Substitutions in a nanobody directed at a SUF system NifU family protein

The target is a bacterial SUF system NifU family Fe-S cluster assembly protein.

Target sequence: MDKLQGGSFGGVDDLYREVILDHFKSPHNKGKLKNANTHSEGVNPLCGDQISVMLLIENDSIKEVKFEGHGCAISQSAASMMTDVIKGRLIKDVKELSATFKKIFGIEDPEYTTTAPLDEIGDAVALEGVRKYPVRIKCALLSWNTLLESIKNHEKKEGSL

Starting nanobody, numbered sequentially along the chain: QVQLVESGGGSVQAGGSLRLSCAASGSTSSIFLYGWFRQAPGKEREGVAALYRDNGGTYYANSVKGRFTVSLDNAKNTVYLQMNSLKPEDTALYYCAATDDIYALPFSPDDYDYWGQGTQVTVSA

The predicted pose of the binder on its target:
């Protein structure tokens, strides 16, 4: 955090701006995942953003993740940041991380606990400024909600076996 | 500290084409997002097309997809809107807008800081 209290978030806002721009211009893990065993597609109908999340889940861990889509800078950078956060993690930890991410916007997840510390969501913390704009929060959440749906699709398959 | 000047409007028959230009001056290196908006008499201003300066990504309203193309000449700091297959319902005052706000939604007029004066496009049946 900035050493100076009060006023604008000049230094922190500039740093967060650069993080968001880097993910938007050069997204991480964007592309197709040929060996995915679960996927989902999310759409934000208010602005037309679209994101597909493709996962390879093995032993309750996310081994590989890719995303595709198009949309505003918030939705695309959030997807890129999310893939960095979740790769290699256990599904239960990813669910907790999603709840921690939602909490930066003042949203309590009704299903998952918020025990994961804030510093474990990585670059995604740069999106905290979106909290001022409720409509734009949907853009930030699109990738995470699509991720959770992809996980639920996987769990349905596991439960039917 | 950014000024936007539109040009290229005019009258055309349905099916015709027009190309709008928006010359940007001032602190243009800070611009993140350019937008084209339009407003018909008695209607609210609506988004038409938008372009992200950093990666060239574009956004189009459904009513213009496949007919309109937004582009940017960074060397000239000029944004273009190529409008093909024009329809009478495209008749409106067209505005160029810009913002440095990375949280801006492409088609939310309140999210844009800088506006041109507008250029009239009239499409006759």
């Amino acid at each position: 955090m900035d050493k100076l209290q009060g006023g604008s978030f000049g230094g922190v806002d500039d740093l967060y701006r650069e993080v968001i721009l880097d993910h938007f211009k050069s997204p991480h893990n964007k592309g197709k995942l040929k060996n995915a065993n679960t996927h989902s597609e999310g759409v934000n109908p208010l602005c037309g953003d679209q994101i597909s999340v493709m996962l390879l889940i093995e032993n309750d861990s996310i081994k590989e993740v890719k995303f595709e889509g198009h949309g505003c800078a918030i939705s695309q950078s959030a997807a890129s940041m999310m893939t960095d956060v979740i790769k290699g993690r256990l599904i239960k930890d990813v669910k907790e991380l999603s709840a921690t991410f939602k909490k930066i916007f003042g949203i309590e997840d009704p299903e998952y606990t918020t025990t994961a510390p804030l510093d474990e969501i990585g670059d995604a913390v740069a999106l905290e400024g979106v909290r001022k704009y409720p409509v734009r929060i949907k853009c930030a959440l699109l990738s995470w909600n699509t991720l959770l749906e992809s996980i639920k699709n996987h769990e349905k398959k596991e439960g039917s076996l | 500290q950014v000024q936007l000047v539109e040009s290229g409007g005019g009258s055309v028959q349905a099916g015709g084409s027009l190309r709008l230009s928006c010359a940007a001056s001032g602190s243009t290196s800070s611009i993140f997002l350019y937008g084209w908006f339009r407003q018909a008499p008695g209607k609210e201003r609506e988004g038409v097309a938008a372009l992200y300066r950093d990666n060239g990504g574009t956004y189009y309203a459904n009513s213009v997809k496949g007919r309109f193309t937004v582009s940017l000449d960074n060397a000239k700091n000029t944004v273009y809107l190529q409008m093909n297959s024009l329809k009478p319902e495209d008749t409106a005052l067209y505005y160029c807008a810009a913002t440095d706000d990375i949280y801006a939604l492409p088609f939310s007029p309140d999210d844009y800081d800088y506006w041109g004066q507008g250029t009239q496009v009239t499409v006759s049946a």

All structures and binding outcomes here are computed predictions, with no laboratory measurement behind them.

Design 1. The CDR2 substitution Y52S is predicted to impair binding relative to the starting nanobody. Tyr52 rests against Phe24 on a target helix. Serine keeps that contact, but its short side chain probably covers much less of the ring. New contacts elsewhere, including a hydrogen bond from binder Tyr59 to the backbone of target Gly71, do not compensate. The starting nanobody remains the current lead.

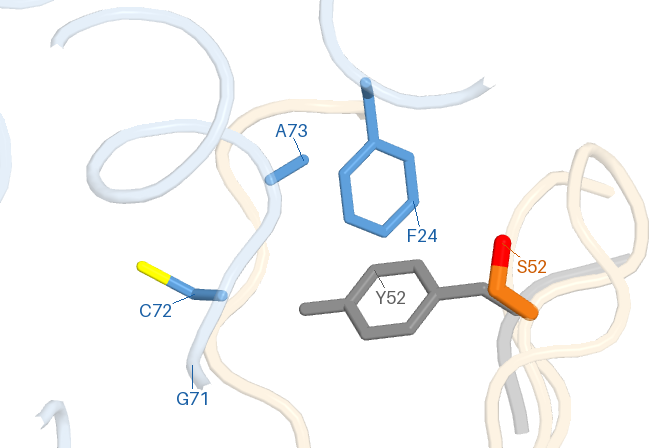
Y52S beside target Phe24, Gly71, Cys72 and Ala73, with the old side chain in gray, the new one in orange and target residues in blue. Dashes in these pictures mark polar contacts in a single prediction; the text follows the consensus of the predictions, so the two can differ.

Design 2. With D54A, also in CDR2, the nanobody is predicted to bind better. Asp54 only grazes target Leu21 and Lys25 and forms no salt bridge with the lysine, whereas alanine settles against Lys25. Removing a charge that sits near the interface without a partner may lower the cost of shedding water. Binder Tyr59 also gains contact with target Cys72, and binder Tyr103 donates a hydrogen bond to the backbone of target Ala126. This design becomes the current lead.

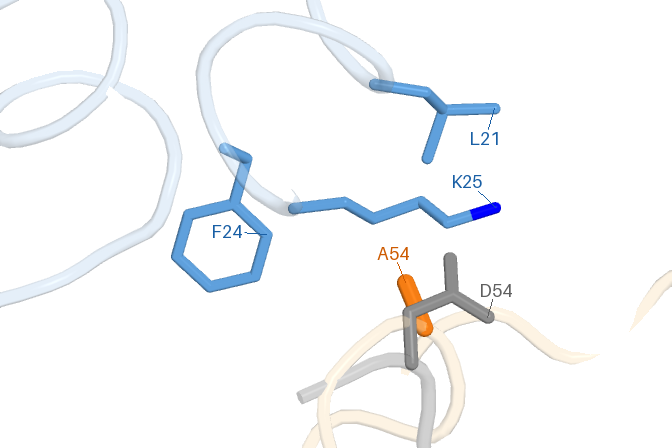
D54A with target Leu21, Phe24 and Lys25.

Design 3. G57N in CDR2 is predicted to improve binding. Gly57 has no persistent contact with the target, and asparagine merely brushes target Phe24, so direct contacts do little to explain the gain. Replacing a flexible glycine may help hold the loop in a useful shape. The current lead now carries D54A and G57N.

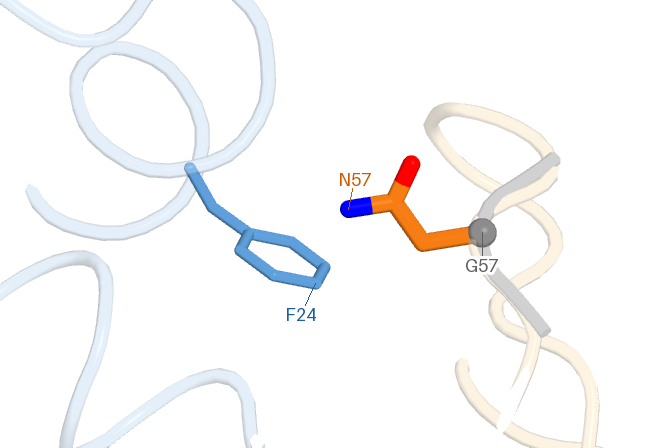
G57N with target Phe24.

Design 4. Y52W is predicted to bind worse than the current lead. In that lead, Tyr52 lies against target Phe24, Cys72 and Ala73 and hydrogen-bonds to the Ala73 backbone. Tryptophan retains Phe24 and Cys72 and reaches Gly71, but loses Ala73 and the hydrogen bond. Nearby, binder Tyr59 gives up its hydrogen bonds to target Asp49 and the Cys47 backbone. Together with the serine result, this suggests that the site needs both the size of tyrosine and the placement of its hydroxyl. The substitution is dropped.

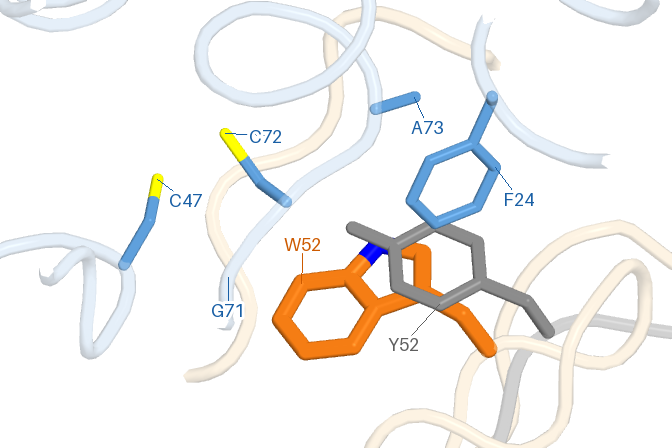
Y52W with target Phe24, Cys47, Gly71, Cys72 and Ala73.

Design 5. F32V in CDR1, combined with Y103L and L105I in CDR3, is predicted to improve binding. Phe32 contacts target Leu21, Phe24 and Ala73, while the smaller valine only skims Arg17 and Leu21. Binder Ile102 now reaches Ala73, possibly using the vacated space, and the backbone of binder Ser30 gains a hydrogen bond to target Arg17. Leu103 gives up the tyrosine's contacts with target Ile20 and Ala126 but keeps Ile74, Gly129, Val130 and Arg136, including the bond from its own backbone to Arg136. An aliphatic side chain thus appears sufficient for this largely nonpolar helical patch. Ile105 stays on target Arg136 and exchanges Cys72 and Val135 for Cys47. Binder Tyr59 loses target Asp49. The gain cannot be assigned to any one substitution, and all three enter the current lead.

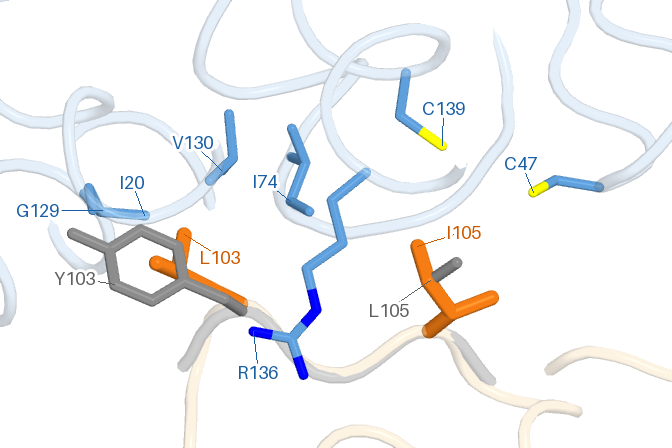
Y103L and L105I with target Ile20, Cys47, Ile74, Gly129, Val130, Arg136 and Cys139.

Design 6. The reversion I105L leaves predicted binding essentially unchanged. Leucine keeps target Arg136 and trades Cys47 for Val135. Elsewhere, binder Tyr59 regains its hydrogen bond to target Asp49, and binder Leu103 no longer packs against Arg136. Position 105 seems to accept either isomer, which suggests that L105I contributed little to the preceding gain. The current lead keeps isoleucine.

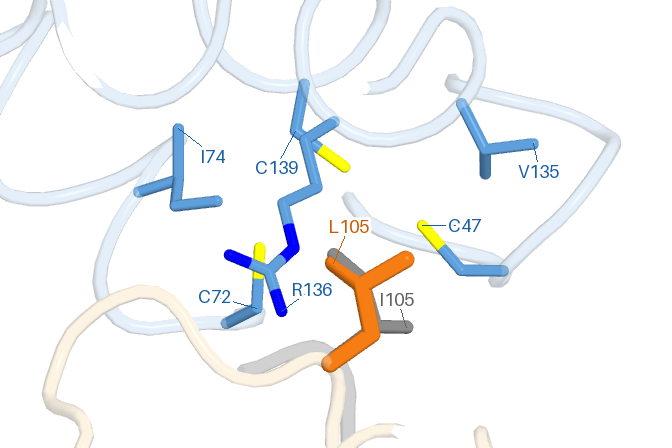
I105L with target Cys47, Cys72, Ile74, Val135, Arg136 and Cys139.

Design 7. Y52W, now made in the updated lead, is predicted to impair binding severely. Tryptophan retains the tyrosine's contacts with target Phe24, Cys72 and Ala73, but again lacks the hydrogen bond to the Ala73 backbone. CDR3 is also affected: binder Asp101 loses its salt bridge to target Arg136, Ile102 loses target Ala73, and Leu103 exchanges target Gly129 for Tyr133. The bulkier indole may alter how the whole nanobody sits. Tyr52 is retained.

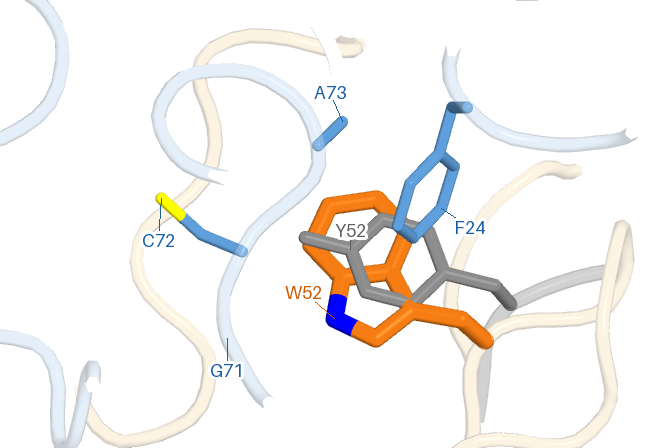
Y52W with target Phe24, Gly71, Cys72 and Ala73.

Design 8. With Y59Q in CDR2, the nanobody is predicted to bind far worse. Tyr59 lies against target His70, on a strand, and Gly71, in the adjoining loop. Glutamine replaces this packing with a hydrogen bond to the Gly71 backbone. A broad, flat ring probably suits the exposed surface around a glycine better than a flexible polar side chain does. The current lead is unchanged.

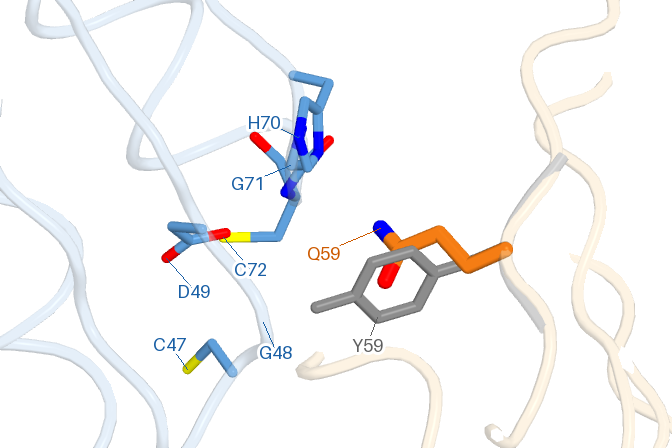
Y59Q with target Cys47, Gly48, Asp49, His70, Gly71 and Cys72.

Design 9. A54R in CDR2, together with D100S and A104M in CDR3, is predicted to impair binding greatly. In the current lead, Ala54 lightly touches target Leu21 and Lys25, the Asp100 backbone hydrogen-bonds to target Arg17, and Ala104 grazes target Arg136. The variant cannot be placed reliably on the target, so its contacts are unknown. Added bulk at positions 54 and 104, or a more positive charge near basic target residues, could be responsible, but these possibilities cannot be separated. None of the substitutions is kept.

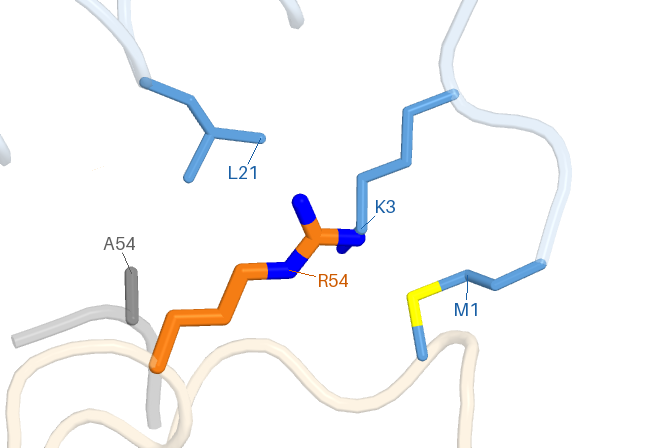
A54R, with the variant laid onto the earlier design's pose, shown with target Met1, Lys3 and Leu21.

Design 10. R53F in CDR2 makes no appreciable difference to predicted binding. Neither arginine nor phenylalanine holds a lasting contact with the target, although binder Ile105 loses target Cys47. Position 53 appears to lie outside the working interface, where a large change in chemistry matters little. The current lead keeps Arg53.

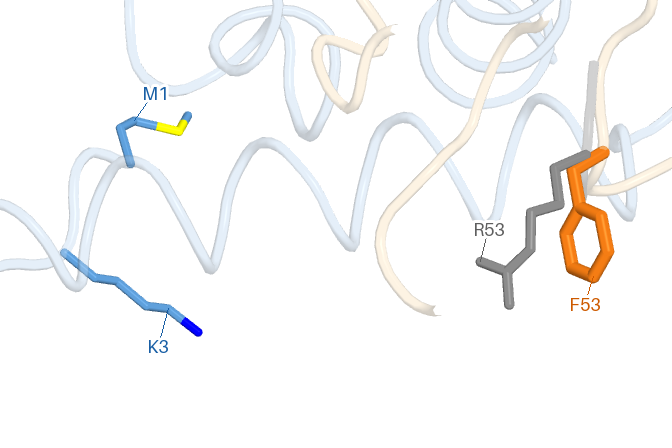
R53F with target Met1 and Lys3.

Design 11. The CDR2 substitution N55I is predicted to impair binding. Asn55 both rests on target Phe24 and hydrogen-bonds to its backbone. Isoleucine contacts Phe24 and Lys25, but its hydrocarbon side chain cannot make that bond. The backbones of binder Ser30 and Asp100 also lose their hydrogen bonds to target Arg17. Extra nonpolar contact seems a poor exchange for a polar anchor, and Asn55 stays.

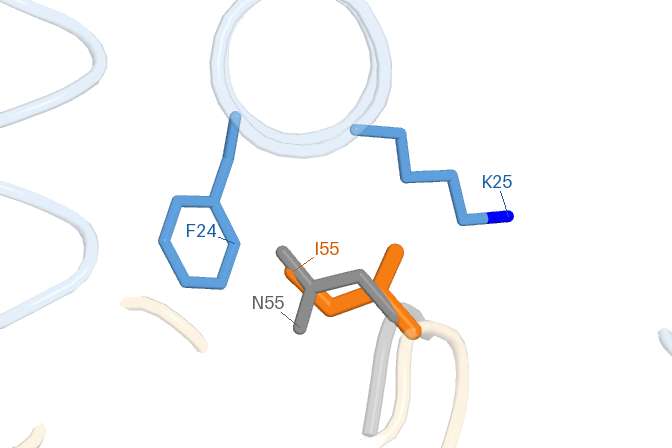
N55I with target Phe24 and Lys25.

Design 12. N55L is predicted to bind much worse than the current lead. Like isoleucine, leucine lies against target Phe24 and Lys25 and forfeits the hydrogen bond to the Phe24 backbone. Binder Asn57 gains packing with Phe24 and binder Tyr59 bonds to target Asp49, without rescuing the design. The shared loss supports a role for the asparagine amide, though the contacts do not explain why leucine incurs the larger penalty. It is not carried forward.

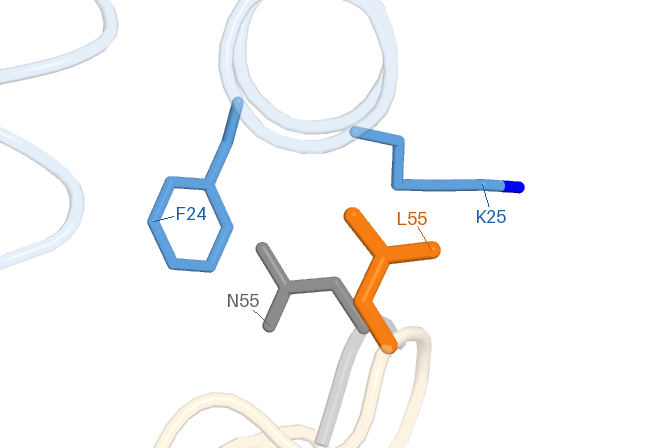
N55L with target Phe24 and Lys25.

Design 13. Combining Y52H and Y59I in CDR2 with L103Q in CDR3 is predicted to impair binding strongly. His52 keeps target Phe24 and Cys72 but loses Ala73 and the bond to its backbone. Ile59 keeps target Gly71 but not His70. Gln103 retains target Ile74 and the backbone hydrogen bond to Arg136 and reaches Ile20, yet no longer packs against Gly129, Val130 or Arg136. Binder Ser30 also loses its bond to target Arg17. Smaller side chains at the tyrosine sites and a polar amide in a nonpolar patch may each contribute, in unknown proportions. The current lead stands.

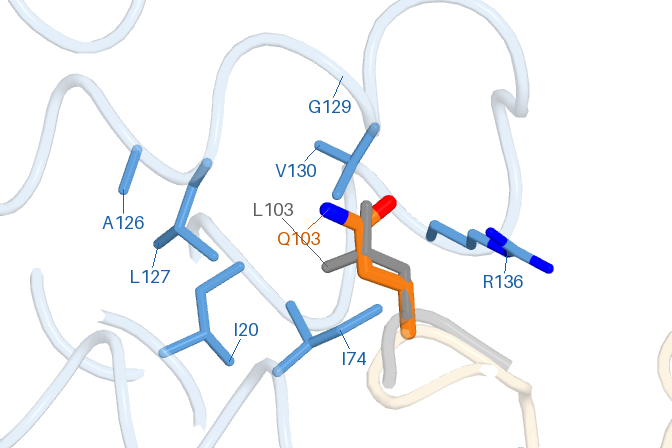
L103Q with target Ile20, Ile74, Ala126, Leu127, Gly129, Val130 and Arg136.

Design 14. With L103I in CDR3, the nanobody is predicted to bind far worse. Isoleucine maintains the contacts with target Ile74 and Arg136 but exchanges Gly129 and Val130 for Tyr133. Binder Asp101 loses its salt bridge to Arg136 and binder Pro106 loses target Cys72, while Tyr59 gains hydrogen bonds to target Asp49 and the Cys72 backbone. Isoleucine branches closer to the main chain than leucine or tyrosine, which may keep it from seating against Gly129 and Val130. Leu103 is retained.

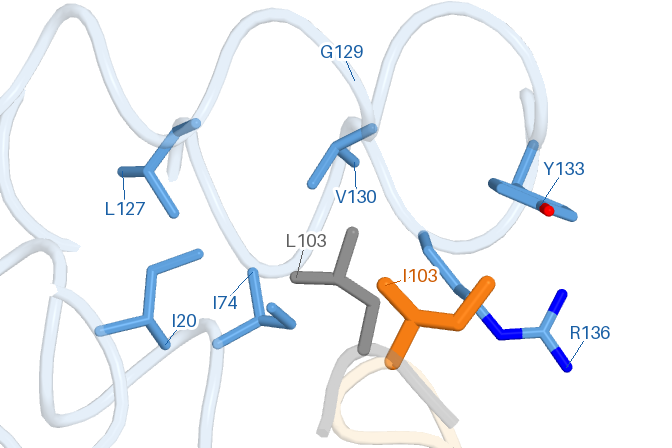
L103I with target Ile20, Ile74, Leu127, Gly129, Val130, Tyr133 and Arg136.

Design 15. I102L in CDR3 is also predicted to impair binding markedly. Ile102 fits among target Arg17, Ile20, Leu21 and Ala73, and leucine keeps all of these except Arg17. Binder Leu103 loses target Gly129 and Ile105 loses target Cys47, while Tyr59 gains target Asp49 and Cys72. Because the isomers have similar size and hydrophobicity, shape is the likely cause, with a small misfit spreading along CDR3. The substitution is not adopted.

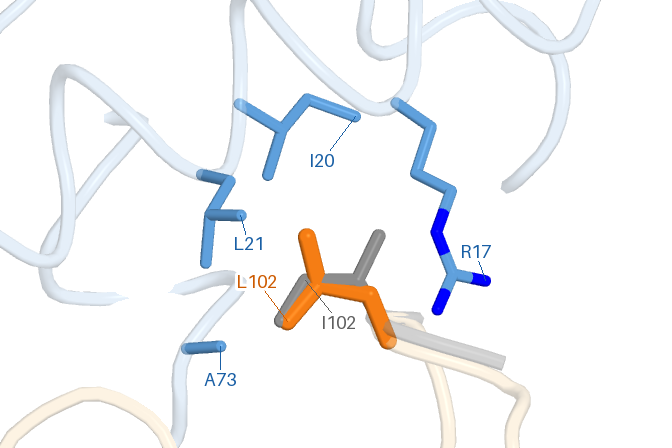
I102L with target Arg17, Ile20, Leu21 and Ala73.

Design 5 is the best overall. It carries F32V, D54A, G57N, Y103L and L105I, has a confidently modelled interface, and is predicted to bind far better than the starting nanobody.

Final sequence: QVQLVESGGGSVQAGGSLRLSCAASGSTSSIVLYGWFRQAPGKEREGVAALYRANGNTYYANSVKGRFTVSLDNAKNTVYLQMNSLKPEDTALYYCAATDDILAIPFSPDDYDYWGQGTQVTVSA

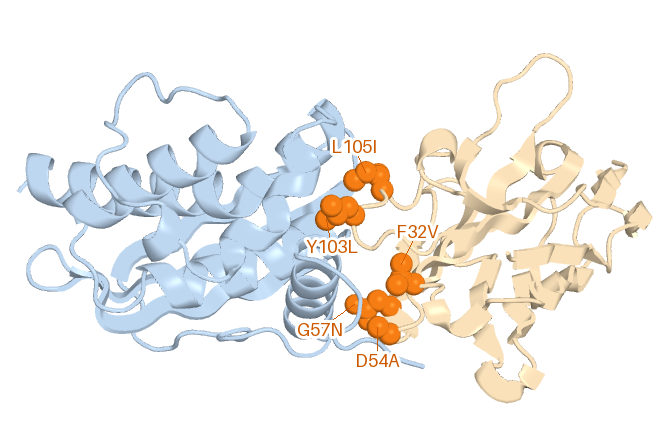
The final complex, with the target in pale blue, the binder in pale orange and side chains that differ from the start as orange spheres.

Against this target, the predictions favor a closely fitted nonpolar CDR3 core with polar anchors around it. Binder position 102 prefers isoleucine against target Arg17, Ile20, Leu21 and Ala73, while position 103 is suited by leucine against Ile74, Gly129 and Val130. Position 105 accepts either isomer. Target Arg136 is held by salt bridges from binder Asp101 and Asp111 and by the Leu103 backbone, and target Arg17 by the Ser30 and Asp100 backbones, although these anchors are not tested in isolation.

In CDR2, the predictions favor tyrosine at 52 and asparagine at 55, which pack on target Phe24 and bond to the target backbone, and tyrosine at 59 over target His70 and Gly71. Alanine is preferred to aspartate at 54, and asparagine to glycine at 57, while position 53 appears tolerant. The changes to avoid are shrinking or enlarging Tyr52, making position 55 aliphatic, removing the ring at 59, and swapping leucine and isoleucine at 102 or 103.